The starting design was a 78-residue helical minibinder, modelled lying against a largely helical face of a class I SAM-dependent methyltransferase from Bacillales. All structures and binding effects described here were computed, and none was measured.

Target sequence: MGIRSKVKDFIDIQYKLPKGLIGAYIGEKMVAQHKPETLWTIELLDIQPGEKVLELGCGSGYAMKLILEINKEIEVVGVDLSPVMIRSAAIRNKKTVQKEKAKLRLGNVKSLDFKDKQYEKLYSIHTLYFWEDLSATVKEIFRVLKPGGACVLTFSNGKDNEEWDEINRMIEHQLMPLMKETEFAGTELLKGPNSRGFHTAAVTGKKKL

Starting binder sequence: MKEKLEKFFDKYQISEEARKAIYAFFDAIKEDIEEYGLDDLLTALEIAIAAVLAEKGSPLSEEQWTKDLDDLIEELKS

In silico complex, binder last:
């Protein structure tokens, strides 16, 4: 009985049992693979004590857990469209949720249910590929950031010897121009660590004082 | 571990099919994610059980099963 047979057994169970369990499995698999670029994203954010941080597309809450382990005096709010992911993130971060240092919100990144100028820092990791309305999302990121706030949008754009030209074109010809048009200052594209053969990168931007 | 899990499953009337799925989930995570230690595996297990309870419903309130599940996971760490 090989790996192929165990995967088939899990798929067969899916058709008979809760969809939430399949989502939980996918969430655990995705999160565990991303530690190098997650640590790098946290480094780029340059978090200061007392800051309020927003994660777009928090998934199962791995990055939230890691940032709160490193930074003891902050608040992190995570947003995800998936109720299964929000529950998973709340469980993974239950101690910090109980202390009100982690907060989870069900929501869509293109229309965030937050007031203007709430967050010093904002980040996303491996989510921008799925943003339905890039312009709306960039405007929402800018809106919810405080003056002087910063964002880091981390993604993969290749693996081993392969570059993903479609991703690179979207970053360079859509995302970064939209950020400049929305008046982010200091917009940069940075090359990140290799992560299990994946090329990682981030776009950063600041909201002027 | 299994004896404590089965007591919890009995209390919350989790079907034999759902129990099998939870165990298969746990085994798959353990095999697929080698860097997971005991705490990570127990977190994944808690997530799986919570997903089943939330979707299928429970004879007790969400407040109650959340507390009981937390207690179970802490007990499994000891």
């Amino acid at each position: 009985m090989g790996i192929r047979s165990k995967v088939k057994d899990f798929i067969d169970i899916q058709y008979k049992l809760p969809k939430g369990l399949i989502g939980a499995y996918i969430g655990e698999k995705m999160v565990a693979q991303h530690k190098p670029e997650t640590l790098w994203t946290i480094e780029l954010l340059d978090i200061q004590p007392g800051e309020k941080v927003l994660e777009l597309g928090c998934g199962s809450g791995y990055a939230m857990k890691l940032i709160l382990e490193i930074n003891k005096e902050i608040e992190v709010v995570g947003v995800d469209l998936s109720p299964v992911m929000i529950r998973s993130a709340a469980i993974r971060n239950k101690k910090t949720v109980q202390k009100e240092k982690a907060k989870l919100r069900l929501g869509n990144v293109k229309s965030l249910d937050f007031k203007d100028k709430q967050y010093e820092k904002l980040y996303s990791i491996h989510t921008l590929y799925f943003w339905e309305d890039l312009s709306a999302t960039v405007k929402e990121i800018f809106r919810v950031l405080k003056p002087g706030g910063a964002c880091v949008l981390t993604f993969s754009n290749g693996k081993d010897n392969e570059e993903w030209d479609e991703i690179n074109r979207m970053i360079e010809h859509q995302l970064m121009p939209l950020m400049k048009e929305t008046e982010f200052a200091g917009t940069e594209l940075l090359k990140g660590p290799n992560s299990r053969g994946f090329h990682t990168a981030a776009v950063t931007g600041k909201k002027k004082l | 571990m299994k004896e404590k899990l089965e007591k919890f499953f009995d209390k919350y009337q989790i079907s034999e099919e759902a129990r099998k799925a939870i165990y298969a989930f746990f085994d798959a995570i353990k095999e697929d994610i080698e860097e997971y230690g005991l705490d990570d595996l127990l977190t994944a297990l808690e997530i799986a059980i919570a997903a089943v309870l939330a979707e299928k419903g429970s004879p007790l309130s969400e407040e109650q099963w959340t507390k009981d599940l937390d207690d179970l996971i802490e007990e499994l760490k000891s």

The binder's second and third helices made most of the contact. From helix 2, F25 and I29 lay along the target stretch from L21 to E28, while D32 paired with target K29. From helix 3, I47 rested against target S88 and I91, and D40 and E46 formed salt bridges with target K65 and K94.

The first candidate was A51T, in helix 3, where the alanine touched target G20. With this replacement, contact with the target was predicted to strengthen. The threonine kept G20 and also reached target L21, as did the binder's neighbouring V52. A somewhat larger, branched side chain probably filled space that alanine had left open. This became the working design.

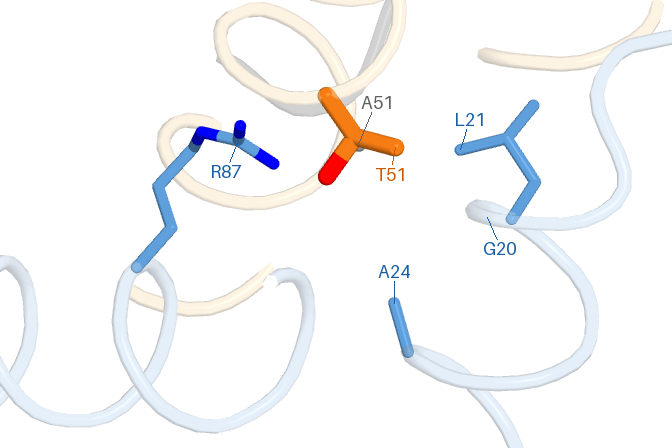
A51T beside target G20, L21, A24 and R87, with the old side chain in gray, the new one in orange and target residues in blue. Only one of the repeated predictions is pictured each time, with dashes for its possible hydrogen bonds; the description keeps to bonds found in a majority of the models.

Next came I33M, in helix 2, where the isoleucine lay against target E28 and A32. The binder was predicted to bind about as well as the working design. Methionine kept A32 and traded E28 for target K29, apparently an even exchange of nonpolar contact, and it was not retained.

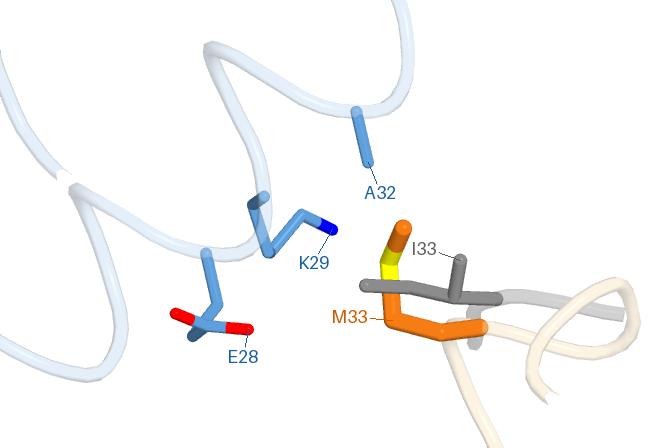
I33M with target E28, K29 and A32.

D40E and A44S were then made together in helix 3. The aspartate had paired with target K65, and the alanine only grazed target E28. This binder was expected to attach more firmly. E40 lay along K65 and bridged to both it and target R92, while S44 hydrogen-bonded to E28. In helix 2, Y36 gained a hydrogen bond to the backbone of target A32, although D32 lost one to target Y25. The longer acid and the added hydroxyl both plausibly suited their charged neighbours, but neither was tested alone. Both entered the working design.

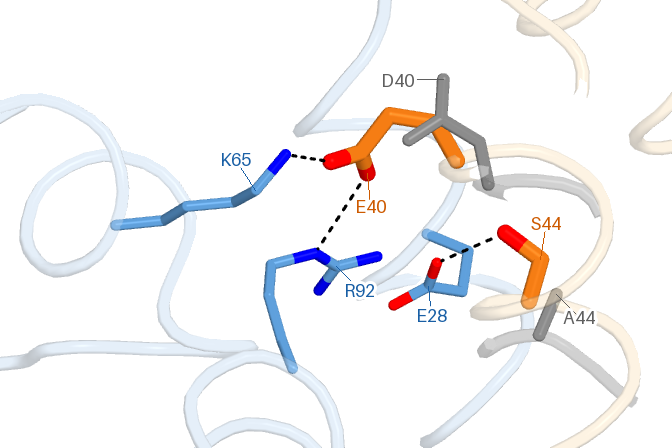
D40E and A44S with target E28, K65 and R92.

The following candidate combined I29M and Y36E in helix 2. The isoleucine had touched target Y25, E28 and K29, and the tyrosine covered target V31 and A32, bonding to the latter's backbone. The variant's predicted binding fell short of the working design's. M29 kept the same partners, whereas E36 only brushed target K35 and Y62. Losing the tyrosine's contacts seemed the likelier cause, and the pair was dropped.

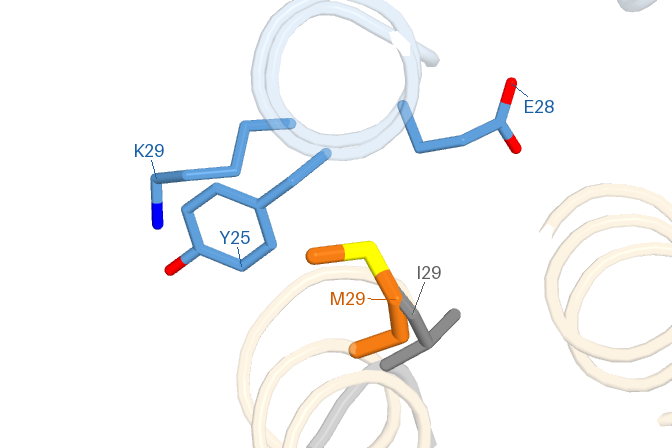
I29M with target Y25, E28 and K29.

Y36E was then tried alone, again removing the ring from target V31 and A32. Contact with the target was predicted to weaken, even though the glutamate formed a salt bridge with target K35 and a hydrogen bond with target Y62. Such polar pairings must compete with water, and probably could not repay the loss of aromatic packing and a backbone hydrogen bond. The tyrosine stayed.

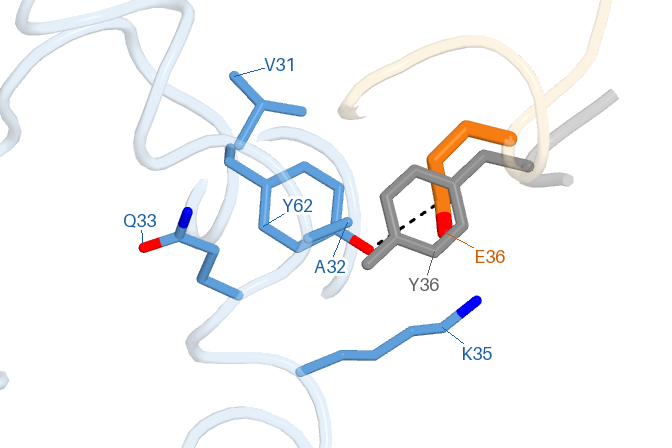
Y36E with target V31, A32, K35 and Y62.

Another candidate joined Y36E to D32E, altering both that tyrosine and the helix 2 aspartate paired with target K29. In the model it bound worse than the working design. E32 touched K29 without a salt bridge, and E36 reached target A32 as well as K35 and Y62. Since Y36E was costly by itself, the missing tyrosine could account for this result. Neither change was kept.

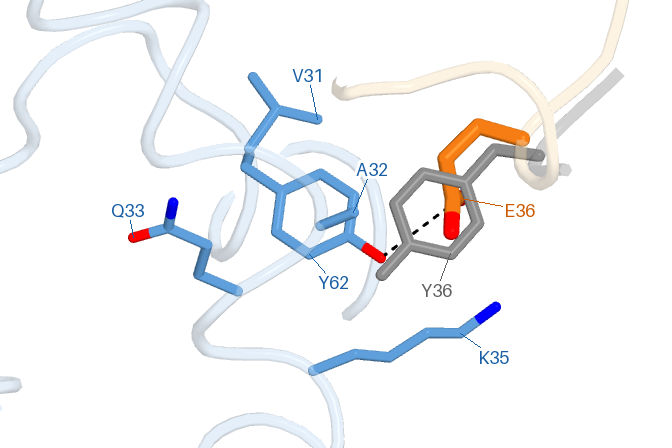
Y36E, from the candidate also carrying D32E, with target V31, A32, K35 and Y62.

In helix 3, S44F and E46K replaced the serine bonded to target E28 and the glutamate that lay against target I91 and paired with K94. The binder was expected to attach far less firmly. F44 pressed against target Y25 and E28 without the hydrogen bond, and K46 put a positive charge next to K94. The pose shifted, with binder F25 leaving target A24 and E28 and meeting V7 and I22. Crowding and charge repulsion may both have contributed, and the candidate was discarded.

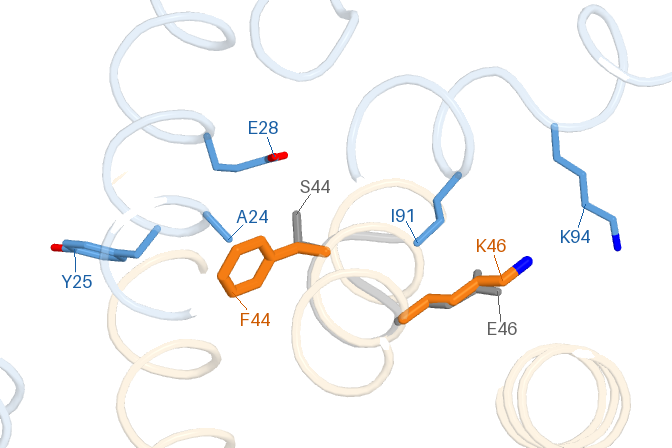
S44F and E46K with target Y25, E28, I91 and K94, the old binder superimposed on the new pose.

D32E was next made alone, lengthening the acid that paired with target K29. Its predicted binding roughly matched the working design's. The glutamate still touched K29 but no longer formed the salt bridge, which suggested that this particular bridge was dispensable. The working design kept its aspartate.

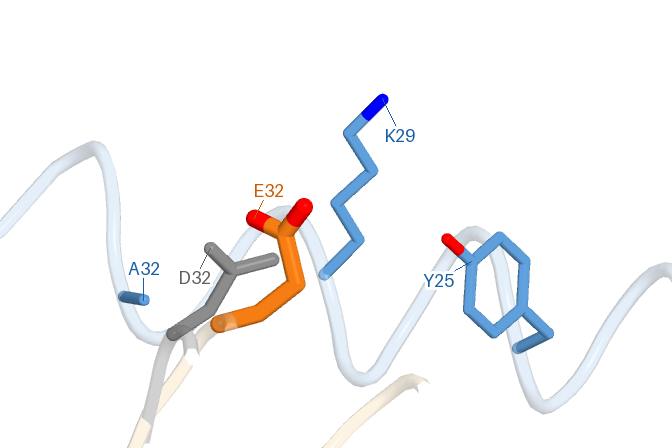
D32E with target Y25, K29 and A32.

F25Y and E46M came next. The phenylalanine, in helix 2, had nestled among target L21, A24, Y25 and E28, and the glutamate had engaged target I91 and K94. With both replacements, contact was expected to weaken. The new tyrosine lost E28, while the methionine kept I91 but could not pair with K94. Either a hydroxyl in a mostly nonpolar site or the missing charge might have been responsible. Both were set aside.

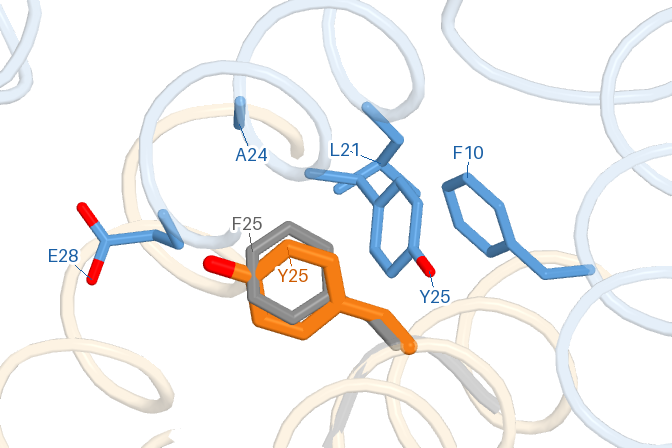
F25Y with target L21, A24, Y25 and E28, the old binder superimposed on the new pose.

E40D and E55D each shortened a helix 3 acid, the former bridging target K65 and R92 and the latter bonded to the backbone of target G20. This binder was predicted to bind worse than the working design. D40 held only K65, and D55 made no lasting contact. Reach probably mattered at one or both positions, and the glutamates remained.

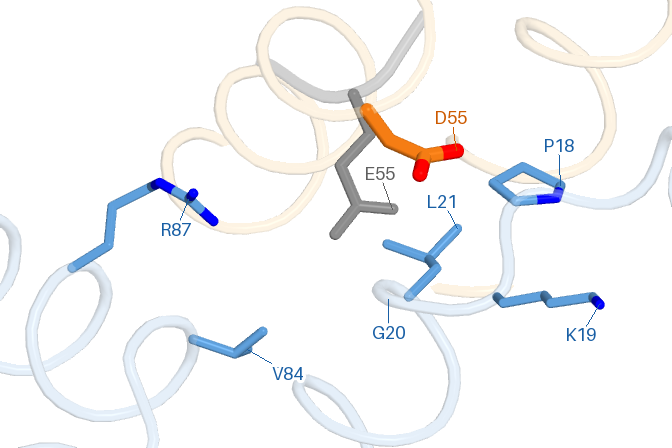
E55D with target P18, K19, G20 and L21.

Back in helix 2, I29M and D32L changed the isoleucine lying on target Y25, E28 and K29 and the aspartate paired with K29. The model had this binder attaching less firmly. M29 lost K29, L32 touched that lysine without complementing its charge, and binder T51 slipped off target L21. Because D32E had given up the salt bridge at no clear cost, altered packing or the loss of negative charge seemed more plausible than the broken bridge itself. The pair was not kept.

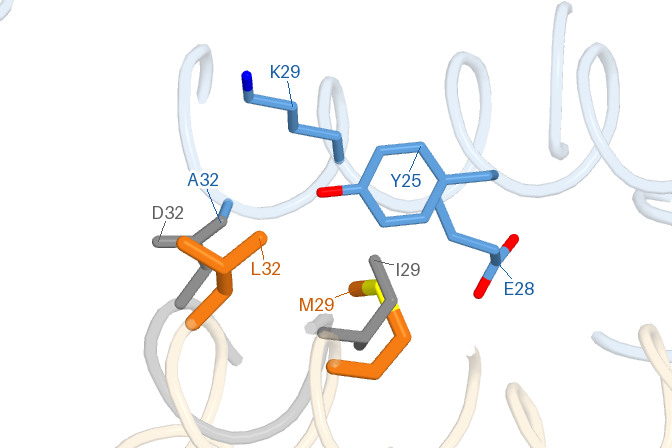
I29M and D32L with target Y25, E28, K29 and A32.

D32N and A54S followed, affecting the partner of target K29 and a helix 3 alanine resting on target R87. Predicted binding fell far below the working design's. N32 made only glancing contact with target Y25, and S54 hydrogen-bonded to R87. Elsewhere, binder Y36 exchanged its bond to the target A32 backbone for one to E28, and F25 and I29 lost some packing. These changes did not clearly explain so large a drop, nor show which replacement caused it. Neither was carried forward.

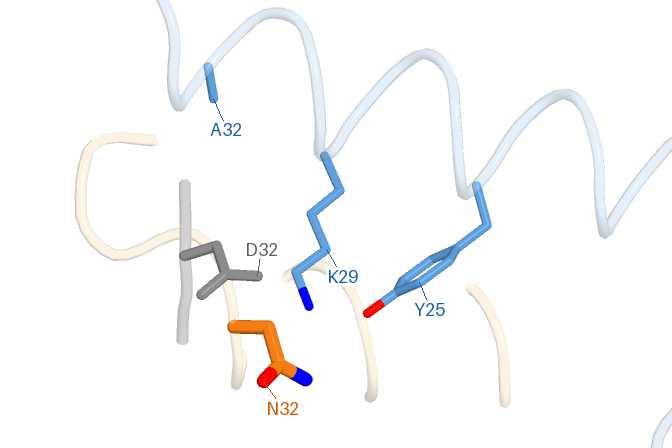
D32N with target Y25, K29 and A32.

I33M was tried again, now in a background where the isoleucine touched target V31. Contact with the target was predicted to remain about the same. The methionine left V31 and only skimmed target E28, so this position probably contributed little. Isoleucine was retained.

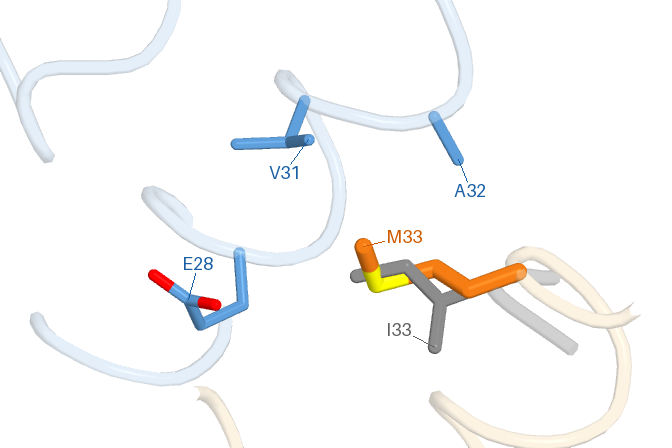
I33M with target E28, V31 and A32.

S44A and E46Q altered the serine bonded to target E28 and the glutamate paired with target K94. This binder was expected to bind worse than the working design. A44 and Q46 still touched target E28 and I91 respectively, but the hydrogen bond and salt bridge were gone, and binder F25 lost target L21 and E28. One or both polar links may have helped hold the helices in register. The candidate was dropped.

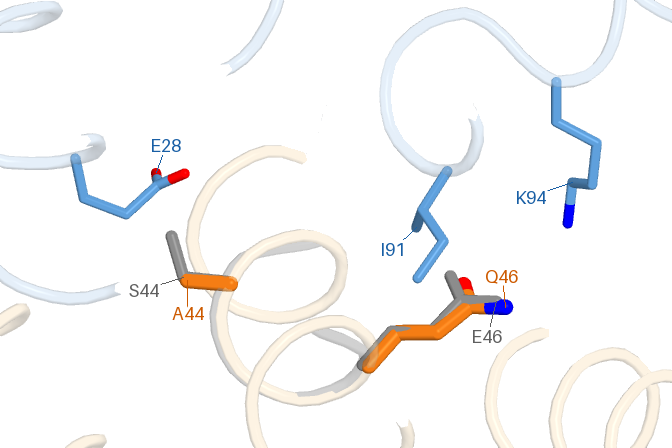
S44A and E46Q with target E28, I91 and K94, the old binder superimposed on the new pose.

I47V trimmed the helix 3 isoleucine seated among target E28, S88 and I91. The binder was predicted to attach less firmly. Valine kept the same neighbours but, being a carbon smaller, presumably filled the space less snugly. The isoleucine stayed.

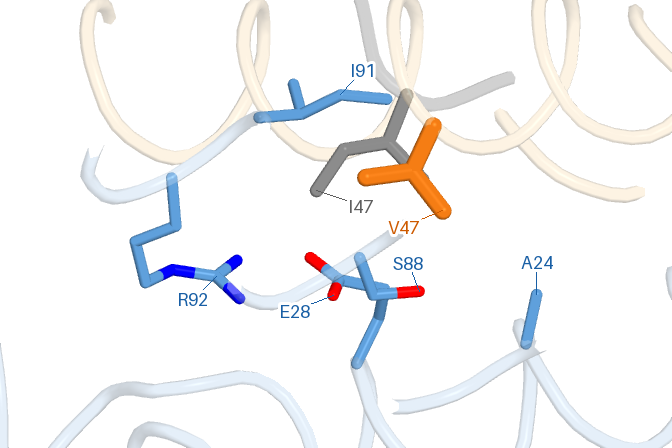
I47V with target A24, E28, S88, I91 and R92.

The best design overall therefore carried A51T, D40E and A44S. It was predicted to bind far better than the starting design, and its interface was modelled with confidence.

Final binder sequence: MKEKLEKFFDKYQISEEARKAIYAFFDAIKEDIEEYGLDELLTSLEIAIATVLAEKGSPLSEEQWTKDLDDLIEELKS

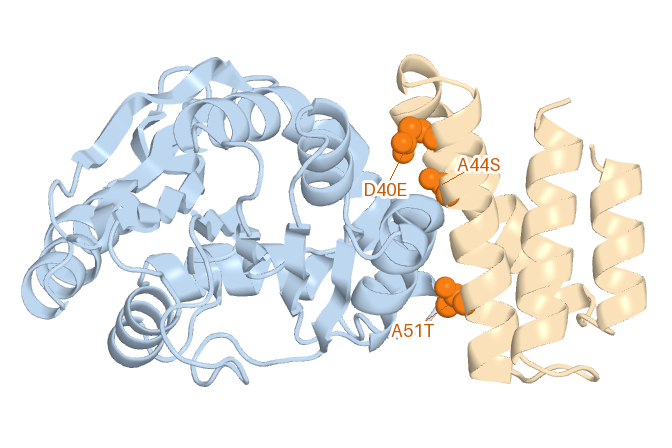
The whole final complex, with the target in pale blue, the binder in pale orange and side chains that differ from the start as orange spheres.

Taken together, the predictions favored close packing with charge complementarity around it. The clearest preferences, each from a single replacement, were for the binder's threonine over alanine at 51, against target G20 and L21; tyrosine over glutamate at 36, over target V31 and A32; and isoleucine over valine at 47, beside target S88 and I91. Binder F25 and I29 supplied further packing around target Y25.

Paired replacements pointed, less certainly, to a long acid at binder position 40 for target K65 and R92, a small hydrogen-bond donor at 44 for target E28, an acid at 46 for target K94, and glutamate at 55 to reach the target's G20 backbone. Position 33 tolerated methionine, and 32 accepted either acid. The predictions argued against shrinking the isoleucine at 47 or trading the ring at 36 for a salt bridge, and they suggested avoiding bulk at 44, a positive or neutral residue at 46, and a neutral one at 32.